The starting design is a 94-residue minibinder that lays one of its strands alongside a strand of its target, dynein light chain.

Target sequence: MADEKSTPTQATIKSADMADEMQKVAIQTAIDALEKHEIEKDIAAYIKRDFDKRYGPTWHVVVGKSFGSFCTHESGHFVYFYLGSIAILLFKAG

Starting design: GPKLKVKVKIGTKLYAFLTDKDGKKREVIVKVDFDDGIRVVVSIDGKTVIKPEDLDEDDDEVKVDKRVTIDGKRFRVRVERENDEEVEVEVEVQ

Predicted complex (target, then binder):
């Protein structure tokens, strides 16, 4: 019988332009999302909804597995990190 | 409006939630696979904007640039092959 659920708790920040406290919230929010959802689509929606409520609109979230480098722009309000093998980009535009 | 720009490797699925200027959440899904060449699918709110055929039809189609209107909002979607393993995908809410 295979164990189907294992929530990673080790985050690796790849790039950030974000206050340290907000980065901690982003990581914890992602952990919470992974505990509730297995599909990247639902994980992304959870994180976006949480950040829009906490910090106001307008946040954008990208979630994927095993993808390479990328670039985007948002001064002071972006973080790109791995949680296990899942990559998460969270940024505010506008 | 917001502009998402990412580099994506073969075998990647990305899920992004962008918010347009009207506050409406837009679901963007990017899938990059290999099936007799690099295959890219981009959809916005469940509507396919970039089809696998769009990159595969012509040697001159190293990049694709499309403008679509979904629910009265214009989007510009660009896909550019970076190399044999990666594409760059850009989605802009206009």
């Amino acid at each position: 019988m295979a164990d189907e659920k294992s929530t990673p708790t080790q985050a690796t920040i790849k790039s950030a332009d974000m206050a340290d406290e907000m980065q901690k919230v982003a990581i914890q929010t992602a952990i919470d999302a992974l505990e509730k959802h297995e599909i990247e689509k639902d994980i992304a929606a959870y994180i976006k909804r949480d950040f829009d409520k906490r910090y106001g609109p307008t946040w954008h979230v990208v979630v994927g597995k095993s993808f390479g480098s990328f670039c985007t722009h948002e001064s002071g309000h972006f973080v790109y990190f791995y949680l296990g093998s899942i990559a998460i980009l969270l940024f505010k535009a506008g | 409006g917001p502009k998402l720009k990412v580099k994506v490797k073969i075998g990647t699925k990305l899920y992004a939630f962008l918010t347009d200027k009207d506050g409406k959440k837009r679901e963007v899904i990017v899938k990059v696979d290999f099936d007799d060449g690099i295959r890219v699918v981009v959809s916005i709110d469940g509507k396919t904007v970039i089809k696998p055929e769009d990159l595969d039809e012509d040697d001159d189609e190293v990049k694709v640039d499309k403008r679509v209107t979904i629910d009265g909002k214009r989007f510009r979607v660009r896909v550019e092959r970076e190399n044999d393993e990666e594409v760059e995908v850009e989605v802009e809410v206009q």

Every structure and binding outcome described here is computed, and none has been measured.

The binder's second strand forms the centre of the interface. Its Tyr15 and Phe17 make backbone hydrogen bonds with target Val63 and Val61, while their side chains rest against a target helix. Binder Leu4, Leu14 and Ala16 gather around target Val62, and binder Pro2 and Leu18 lie against target His60. From the third strand, Lys25 and Glu27 reach charged residues on the helix. Each trial makes one change to the best design so far, initially this starting design.

In trial 1, binding is evaluated for Lys31Phe, which is predicted to hurt it. Lys31, on the binder's third strand, has no lasting contact with the target, yet with phenylalanine there the binder cannot be placed with confidence. The contacts do not explain this result.

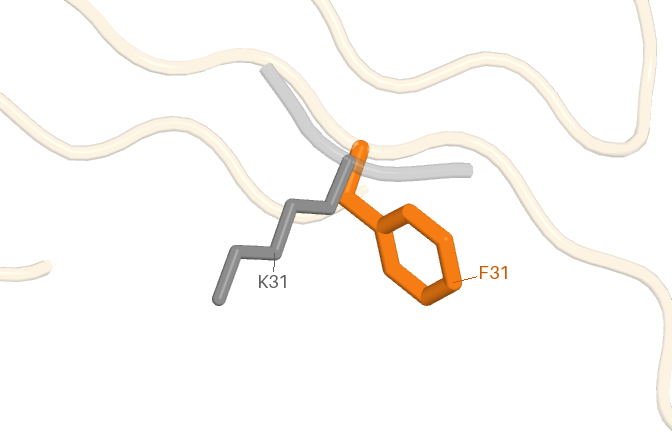
Lys31Phe, with the old side chain in gray and the new in orange; target residues, blue in close-ups, are too distant to be drawn here. These views use one predicted model apiece and draw its polar contacts as dashes; only those that persist from model to model count as bonds in the text.

When Leu18Asn is introduced in trial 2, predicted binding is weakened. Leucine lies against target His60, whereas the asparagine variant has no reliable bound arrangement. The two side chains are similar in size, so the loss of nonpolar surface is a plausible cause.

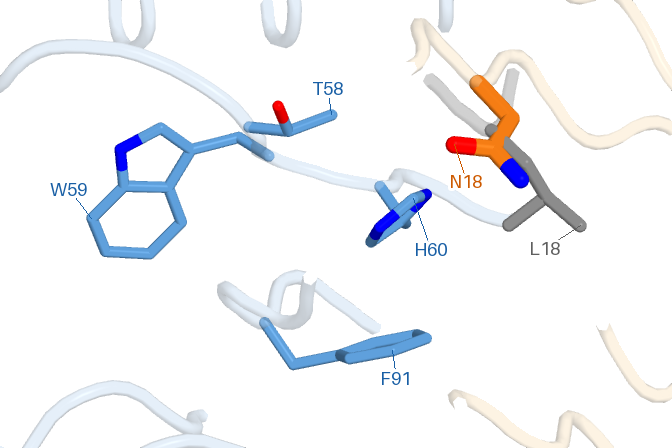
Leu18Asn, with target Thr58, Trp59, His60 and Phe91.

The change in trial 3 is Val6Ala, and the prediction is weaker binding than for the best design so far. Val6, on the binder's first strand, only grazes target Phe70, and the alanine variant's placement is uncertain. So faint a contact explains little, although valine may also support the binder's own sheet, since it favors strands more than alanine does.

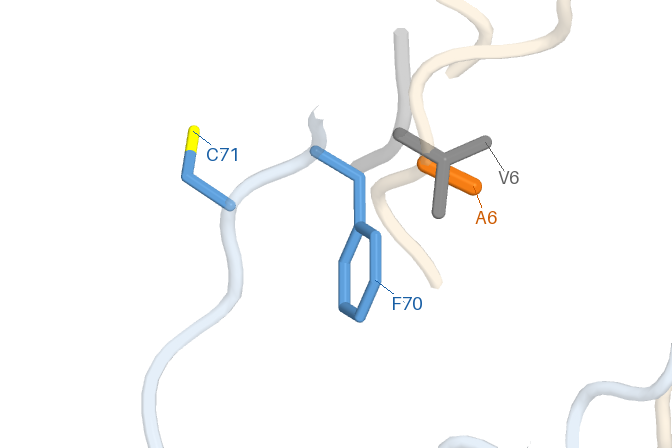
Val6Ala laid onto the earlier design's pose, with target Phe70 and Cys71.

Under Glu27Leu, in trial 4, modelled binding is impaired. The binder's glutamate rests against target Lys41 and forms a salt bridge with it. Leucine cannot pair with a positive charge, which may be why no convincing complex emerges.

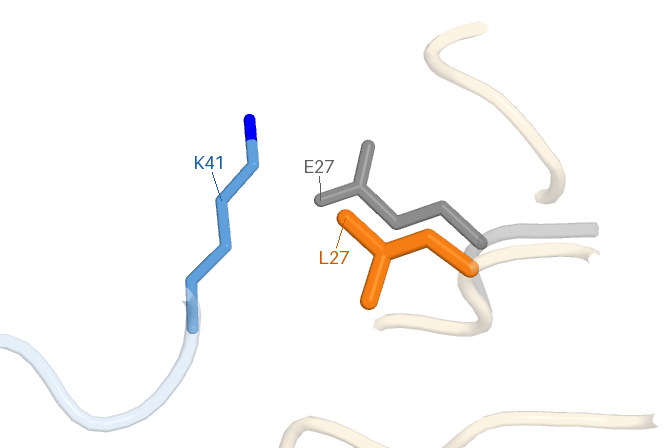
Glu27Leu laid onto the earlier design's pose, with target Lys41.

Trial 5 evaluates Lys7Phe, which hurts predicted binding. Lys7, on the binder's first strand, brushes the target loop at Phe67, Gly68 and Ser69. The variant has no dependable position on the target. A rigid ring may fit beside this loop less easily than a flexible lysine.

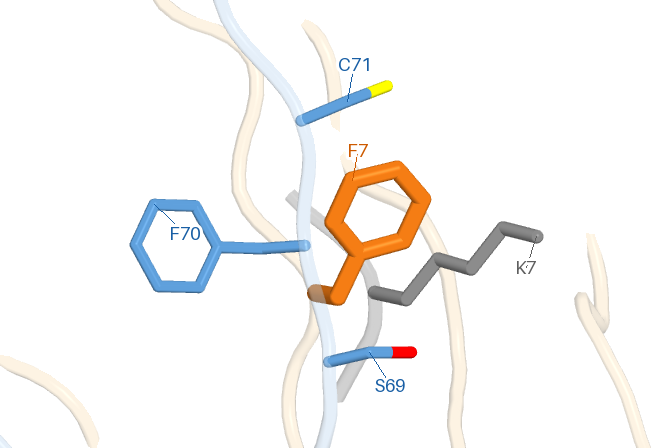
Lys7Phe laid onto the earlier design's pose, with target Ser69, Phe70 and Cys71.

When trial 6 introduces Tyr15Thr, binding is expected to weaken. Besides its backbone bond to target Val63, tyrosine lies against Glu40 and Lys41 of the target helix. Threonine suits a strand but is probably too short to cover that surface, and the variant is not confidently placed.

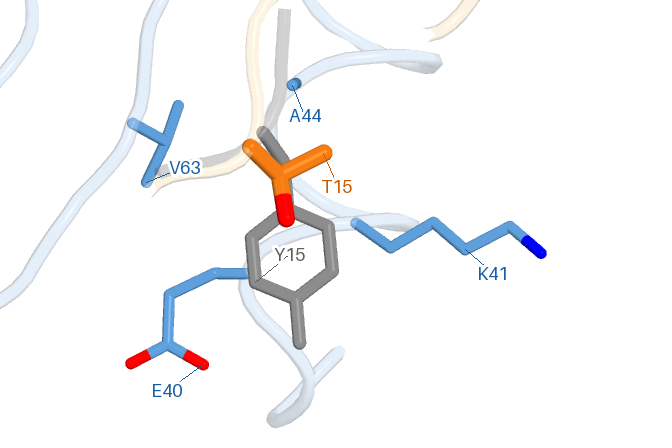
Tyr15Thr laid onto the earlier design's pose, with target Glu40, Lys41, Ala44 and Val63.

For Phe17Thr, in trial 7, the prediction is weaker binding. Phenylalanine covers target Lys41, Ala44 and Ala45, while the threonine variant yields no trustworthy complex. Alanines leave a shallow nonpolar patch on a helix, which a small, partly polar side chain probably covers poorly.

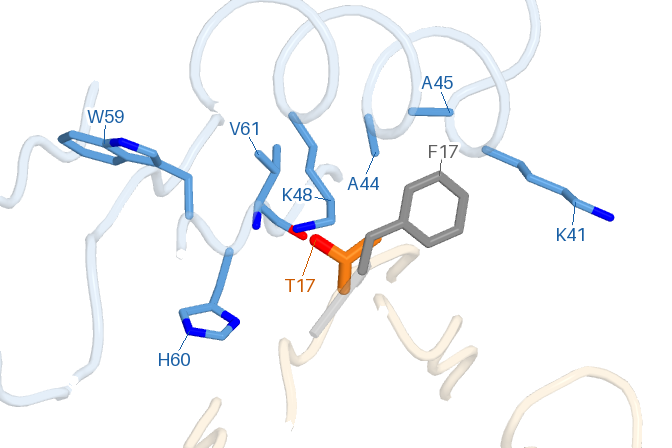
Phe17Thr laid onto the earlier design's pose, with target residues including Lys41, Ala44, Ala45 and Val61.

Under Tyr15Glu, in trial 8, computed binding is impaired. The ring that meets target Glu40 and Lys41 is gone, and the binder's position becomes uncertain. Glutamate could in principle pair with Lys41, but it offers less packing surface and may be repelled by Glu40.

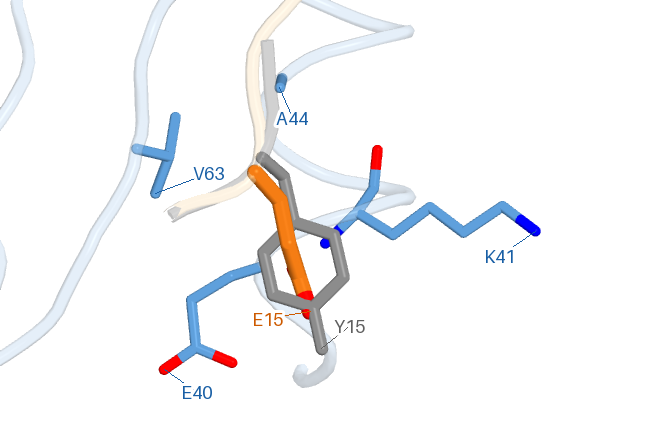
Tyr15Glu laid onto the earlier design's pose, with target Glu40, Lys41, Ala44 and Val63.

Trial 9 tests Tyr15Gln, which is predicted to hurt binding. Glutamine is uncharged, yet it too leaves the complex poorly defined. Repulsion therefore cannot account for every result here, and the likelier common cause is loss of the ring against target Glu40 and Lys41.

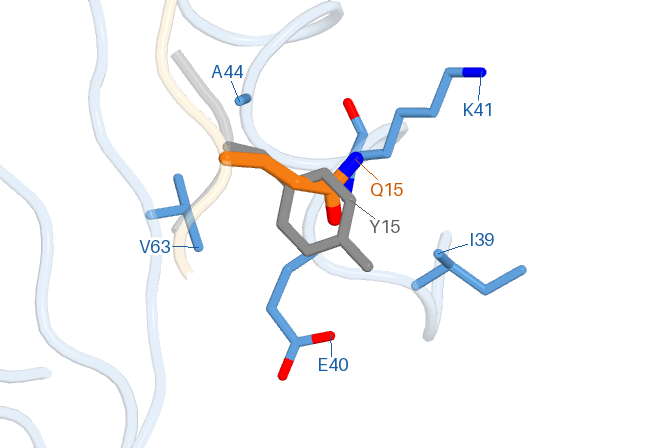
Tyr15Gln laid onto the earlier design's pose, with target Ile39, Glu40, Lys41, Ala44 and Val63.

When Lys7Tyr is introduced in trial 10, modelled binding weakens. Lysine's light touch on the target loop gives way to an uncertain placement, as with phenylalanine, suggesting that a hydroxyl does not make a ring acceptable here. The starting design remains the best design so far.

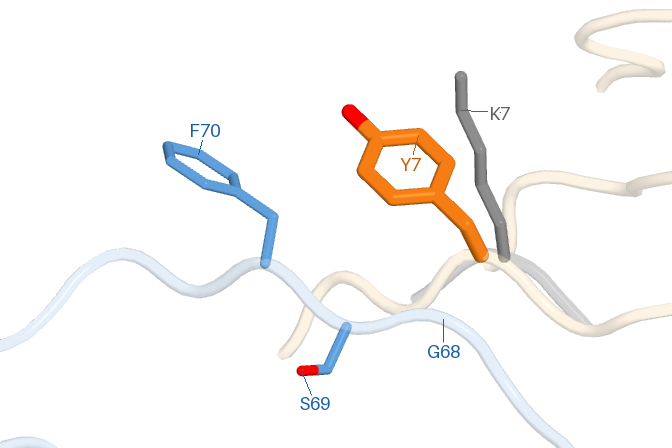
Lys7Tyr, with target Gly68, Ser69 and Phe70.

The change in trial 11 is Phe17Leu, and the prediction is greatly improved binding. Leucine keeps the backbone bond to target Val61 and the packing against Ala44 and Ala45, but touches Lys48 in place of Lys41. Binder Tyr15 now also reaches target Ala44. Side chains two apart on a strand point the same way, so the smaller leucine may cover the alanine patch while leaving its neighbor room to settle. Phe17Leu is carried forward.

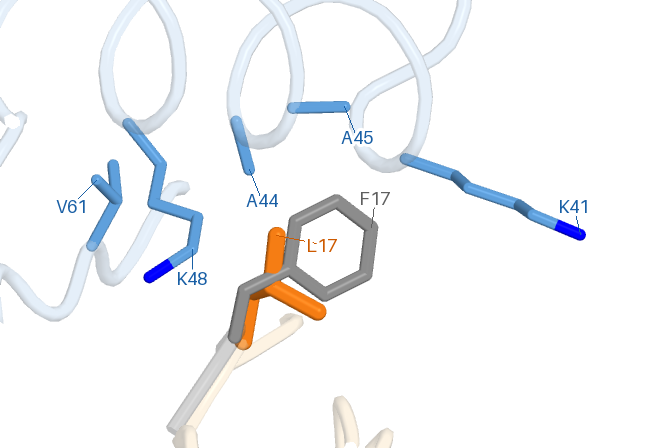
Phe17Leu, with target Lys41, Ala44, Ala45, Lys48 and Val61.

Under Leu4Ser, in trial 12, predicted binding is severely impaired relative to the new best design. Leu4, on the binder's first strand, belongs to the nonpolar cluster around target Val62. Small, polar serine would probably leave a gap in that cluster, and the variant has no reliable bound position.

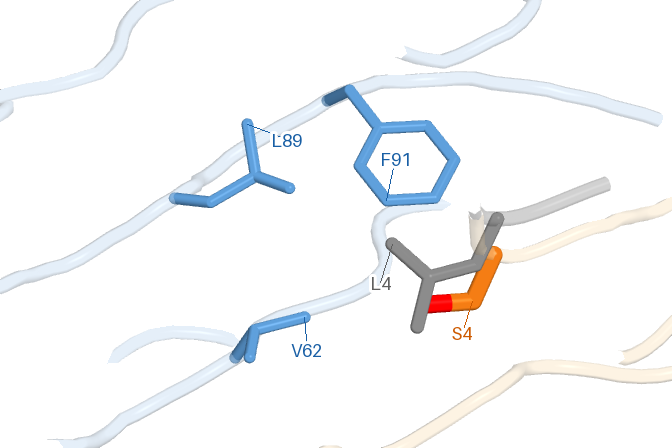
Leu4Ser laid onto the earlier design's pose, with target Val62, Leu89 and Phe91.

Trial 13 evaluates Tyr15Leu, which is computed to hurt binding greatly. Tyrosine now spans target Glu40, Lys41 and Ala44, and with leucine the binder cannot be confidently positioned. Nonpolar character alone seems insufficient. The site appears to favor tyrosine's long, flat shape, although these changes do not separate the ring's role from the hydroxyl's.

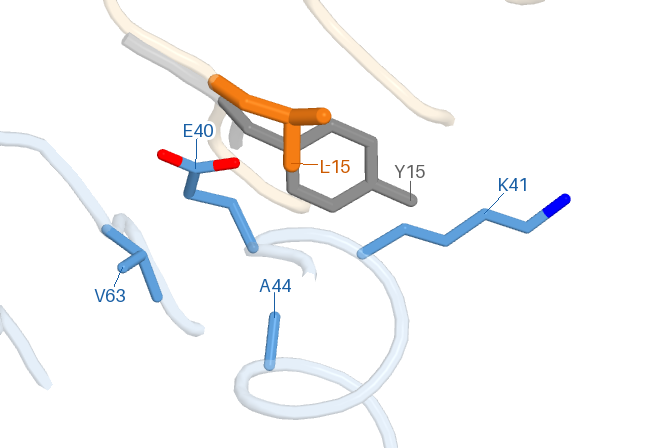
Tyr15Leu laid onto the earlier design's pose, with target Glu40, Lys41, Ala44 and Val63.

When Lys7Thr is introduced in trial 14, predicted binding is essentially unchanged. In the best design so far, Lys7 makes a backbone hydrogen bond with target Gly68, and threonine preserves it. The positive charge thus seems dispensable. Bulk may have been the difficulty with the aromatic replacements, though those were made in the starting design. Lysine is retained.

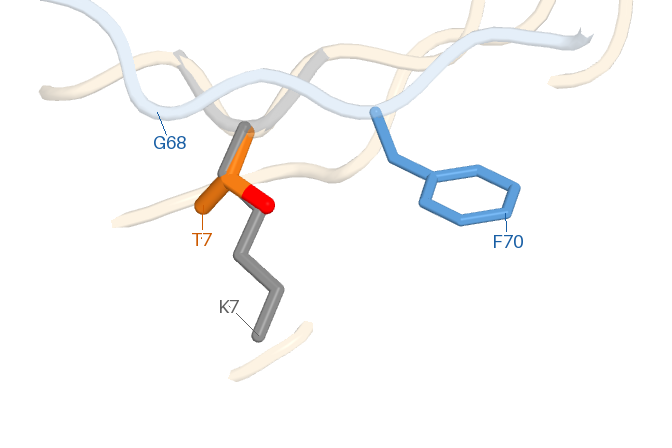
Lys7Thr, with target Gly68 and Phe70.

For Leu4Asn, in trial 15, the prediction is much weaker binding. Asparagine is closer than serine to the size of the leucine that meets target Val62, but again no dependable complex results. Together, the two changes suggest that this position needs a nonpolar side chain.

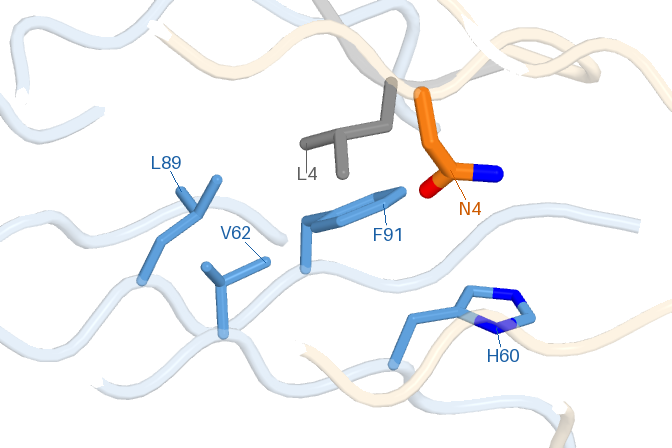
Leu4Asn laid onto the earlier design's pose, with target His60, Val62, Leu89 and Phe91.

Under Lys25Glu, in trial 16, modelled binding is improved. Lys25, on the binder's third strand, leans on target Lys48, and in the starting design it also sits near the like charge of target Arg49. Glutamate keeps the Lys48 contact and adds a salt bridge with Arg49. Matching this positive patch with a negative charge is the likely source of the gain, and Lys25Glu is carried forward alongside Phe17Leu.

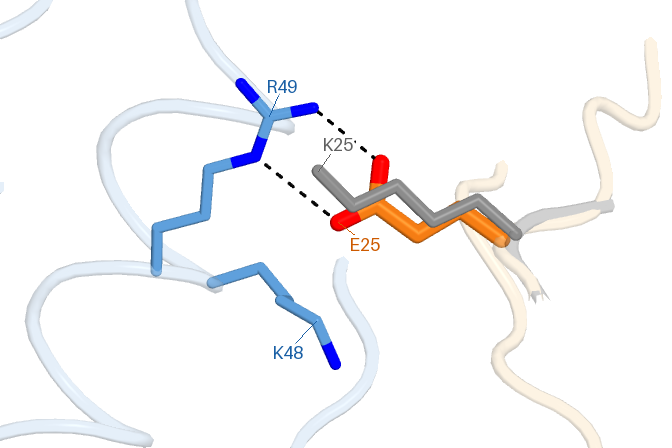
Lys25Glu, with target Lys48 and Arg49.

Trial 17 tests Leu18Phe, which is predicted to hurt binding greatly. Where leucine sits against target His60, phenylalanine only skims His60 and Lys48, and binder Glu25 loses its packing against target Lys48. The larger ring may shift the binder out of its close fit. With the asparagine result, this suggests that both size and nonpolar character matter here.

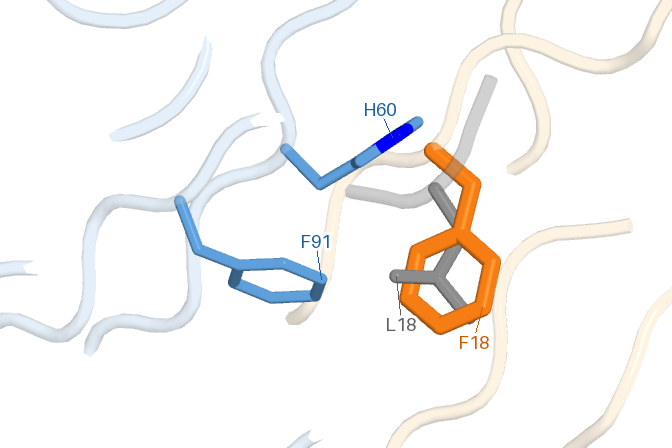
Leu18Phe, with target His60 and Phe91.

When trial 18 introduces Leu17Phe, restoring the original residue, computed binding is much weakened. The backbone bond to target Val61 survives, but the ring meets Lys41 and Ala45, giving up leucine's contacts with Ala44 and Lys48. Binder Tyr15 also loses target Ala44. Leucine's advantage therefore holds with Glu25 present.

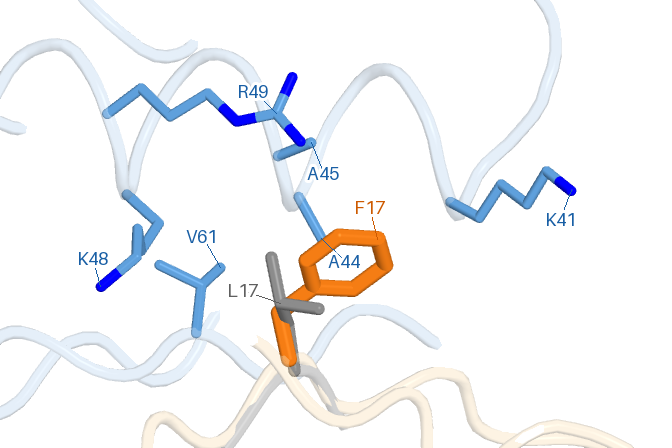
Leu17Phe, with target Lys41, Ala44, Ala45, Lys48, Arg49 and Val61.

The change in trial 19 is Leu17Tyr, and the prediction is far weaker binding. Tyrosine keeps the backbone bond to target Val61 and touches Ala44, but loses Ala45 and Lys48, and binder Tyr15 again parts from target Ala44. Both aromatic residues thus seem to fit the helix less well than leucine and to crowd their neighbor.

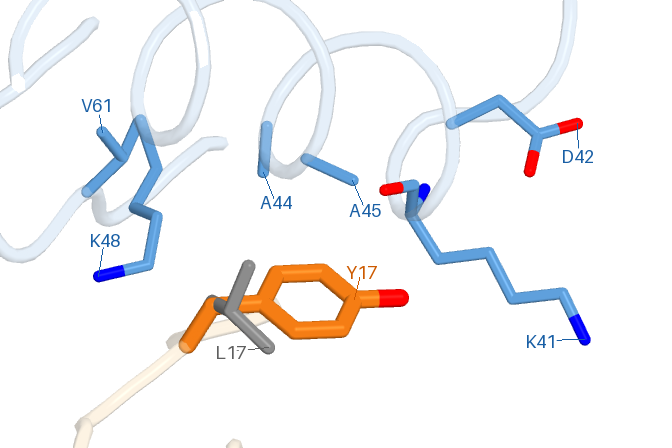
Leu17Tyr, with target Lys41, Asp42, Ala44, Ala45, Lys48 and Val61.

The best design overall is Phe17Leu+Lys25Glu. It is predicted to bind far better than the starting design, and its interface is modelled with confidence.

Final design: GPKLKVKVKIGTKLYALLTDKDGKEREVIVKVDFDDGIRVVVSIDGKTVIKPEDLDEDDDEVKVDKRVTIDGKRFRVRVERENDEEVEVEVEVQ

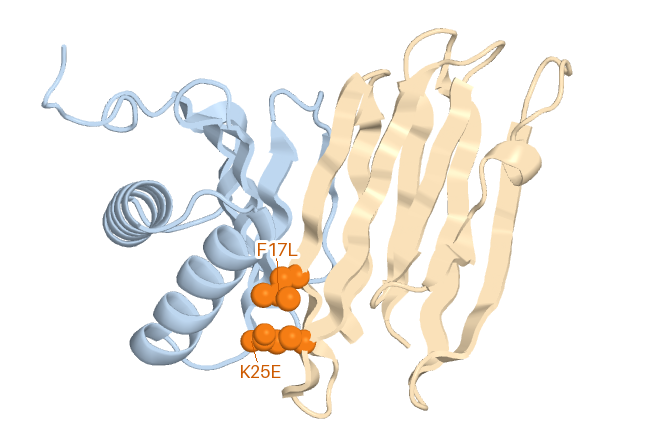
The whole final complex, with the target in pale blue, the binder in pale orange and the side chains of Phe17Leu+Lys25Glu as orange spheres.

For this target, the predictions favor a binder strand that pairs its backbone with target Val61 and Val63 and presents well-fitted side chains on both faces. Toward the helix, they favor tyrosine at binder position 15 and a medium-sized aliphatic residue, leucine, at 17, the two sharing target Ala44. On the other face, they favor leucines at binder positions 4 and 18, against target Val62 and His60. Binder Pro2, Lys9, Thr12, Leu14, Ala16 and Thr19 complete the interface, but their preferences are untested.

Near the helix's positive charges, the predictions favor acidic side chains: binder Glu25 pairs with target Arg49, and Glu27 is preferred to leucine in the starting design, although its salt bridge is not among the final contacts. The binder changes they disfavor are aromatic rings at 7, 17 and 18, small polar residues at 4, 17 and 18, and every tested replacement of Tyr15. They also favor keeping Val6 and Lys31, a reminder that residues with little or no target contact are not always free to change.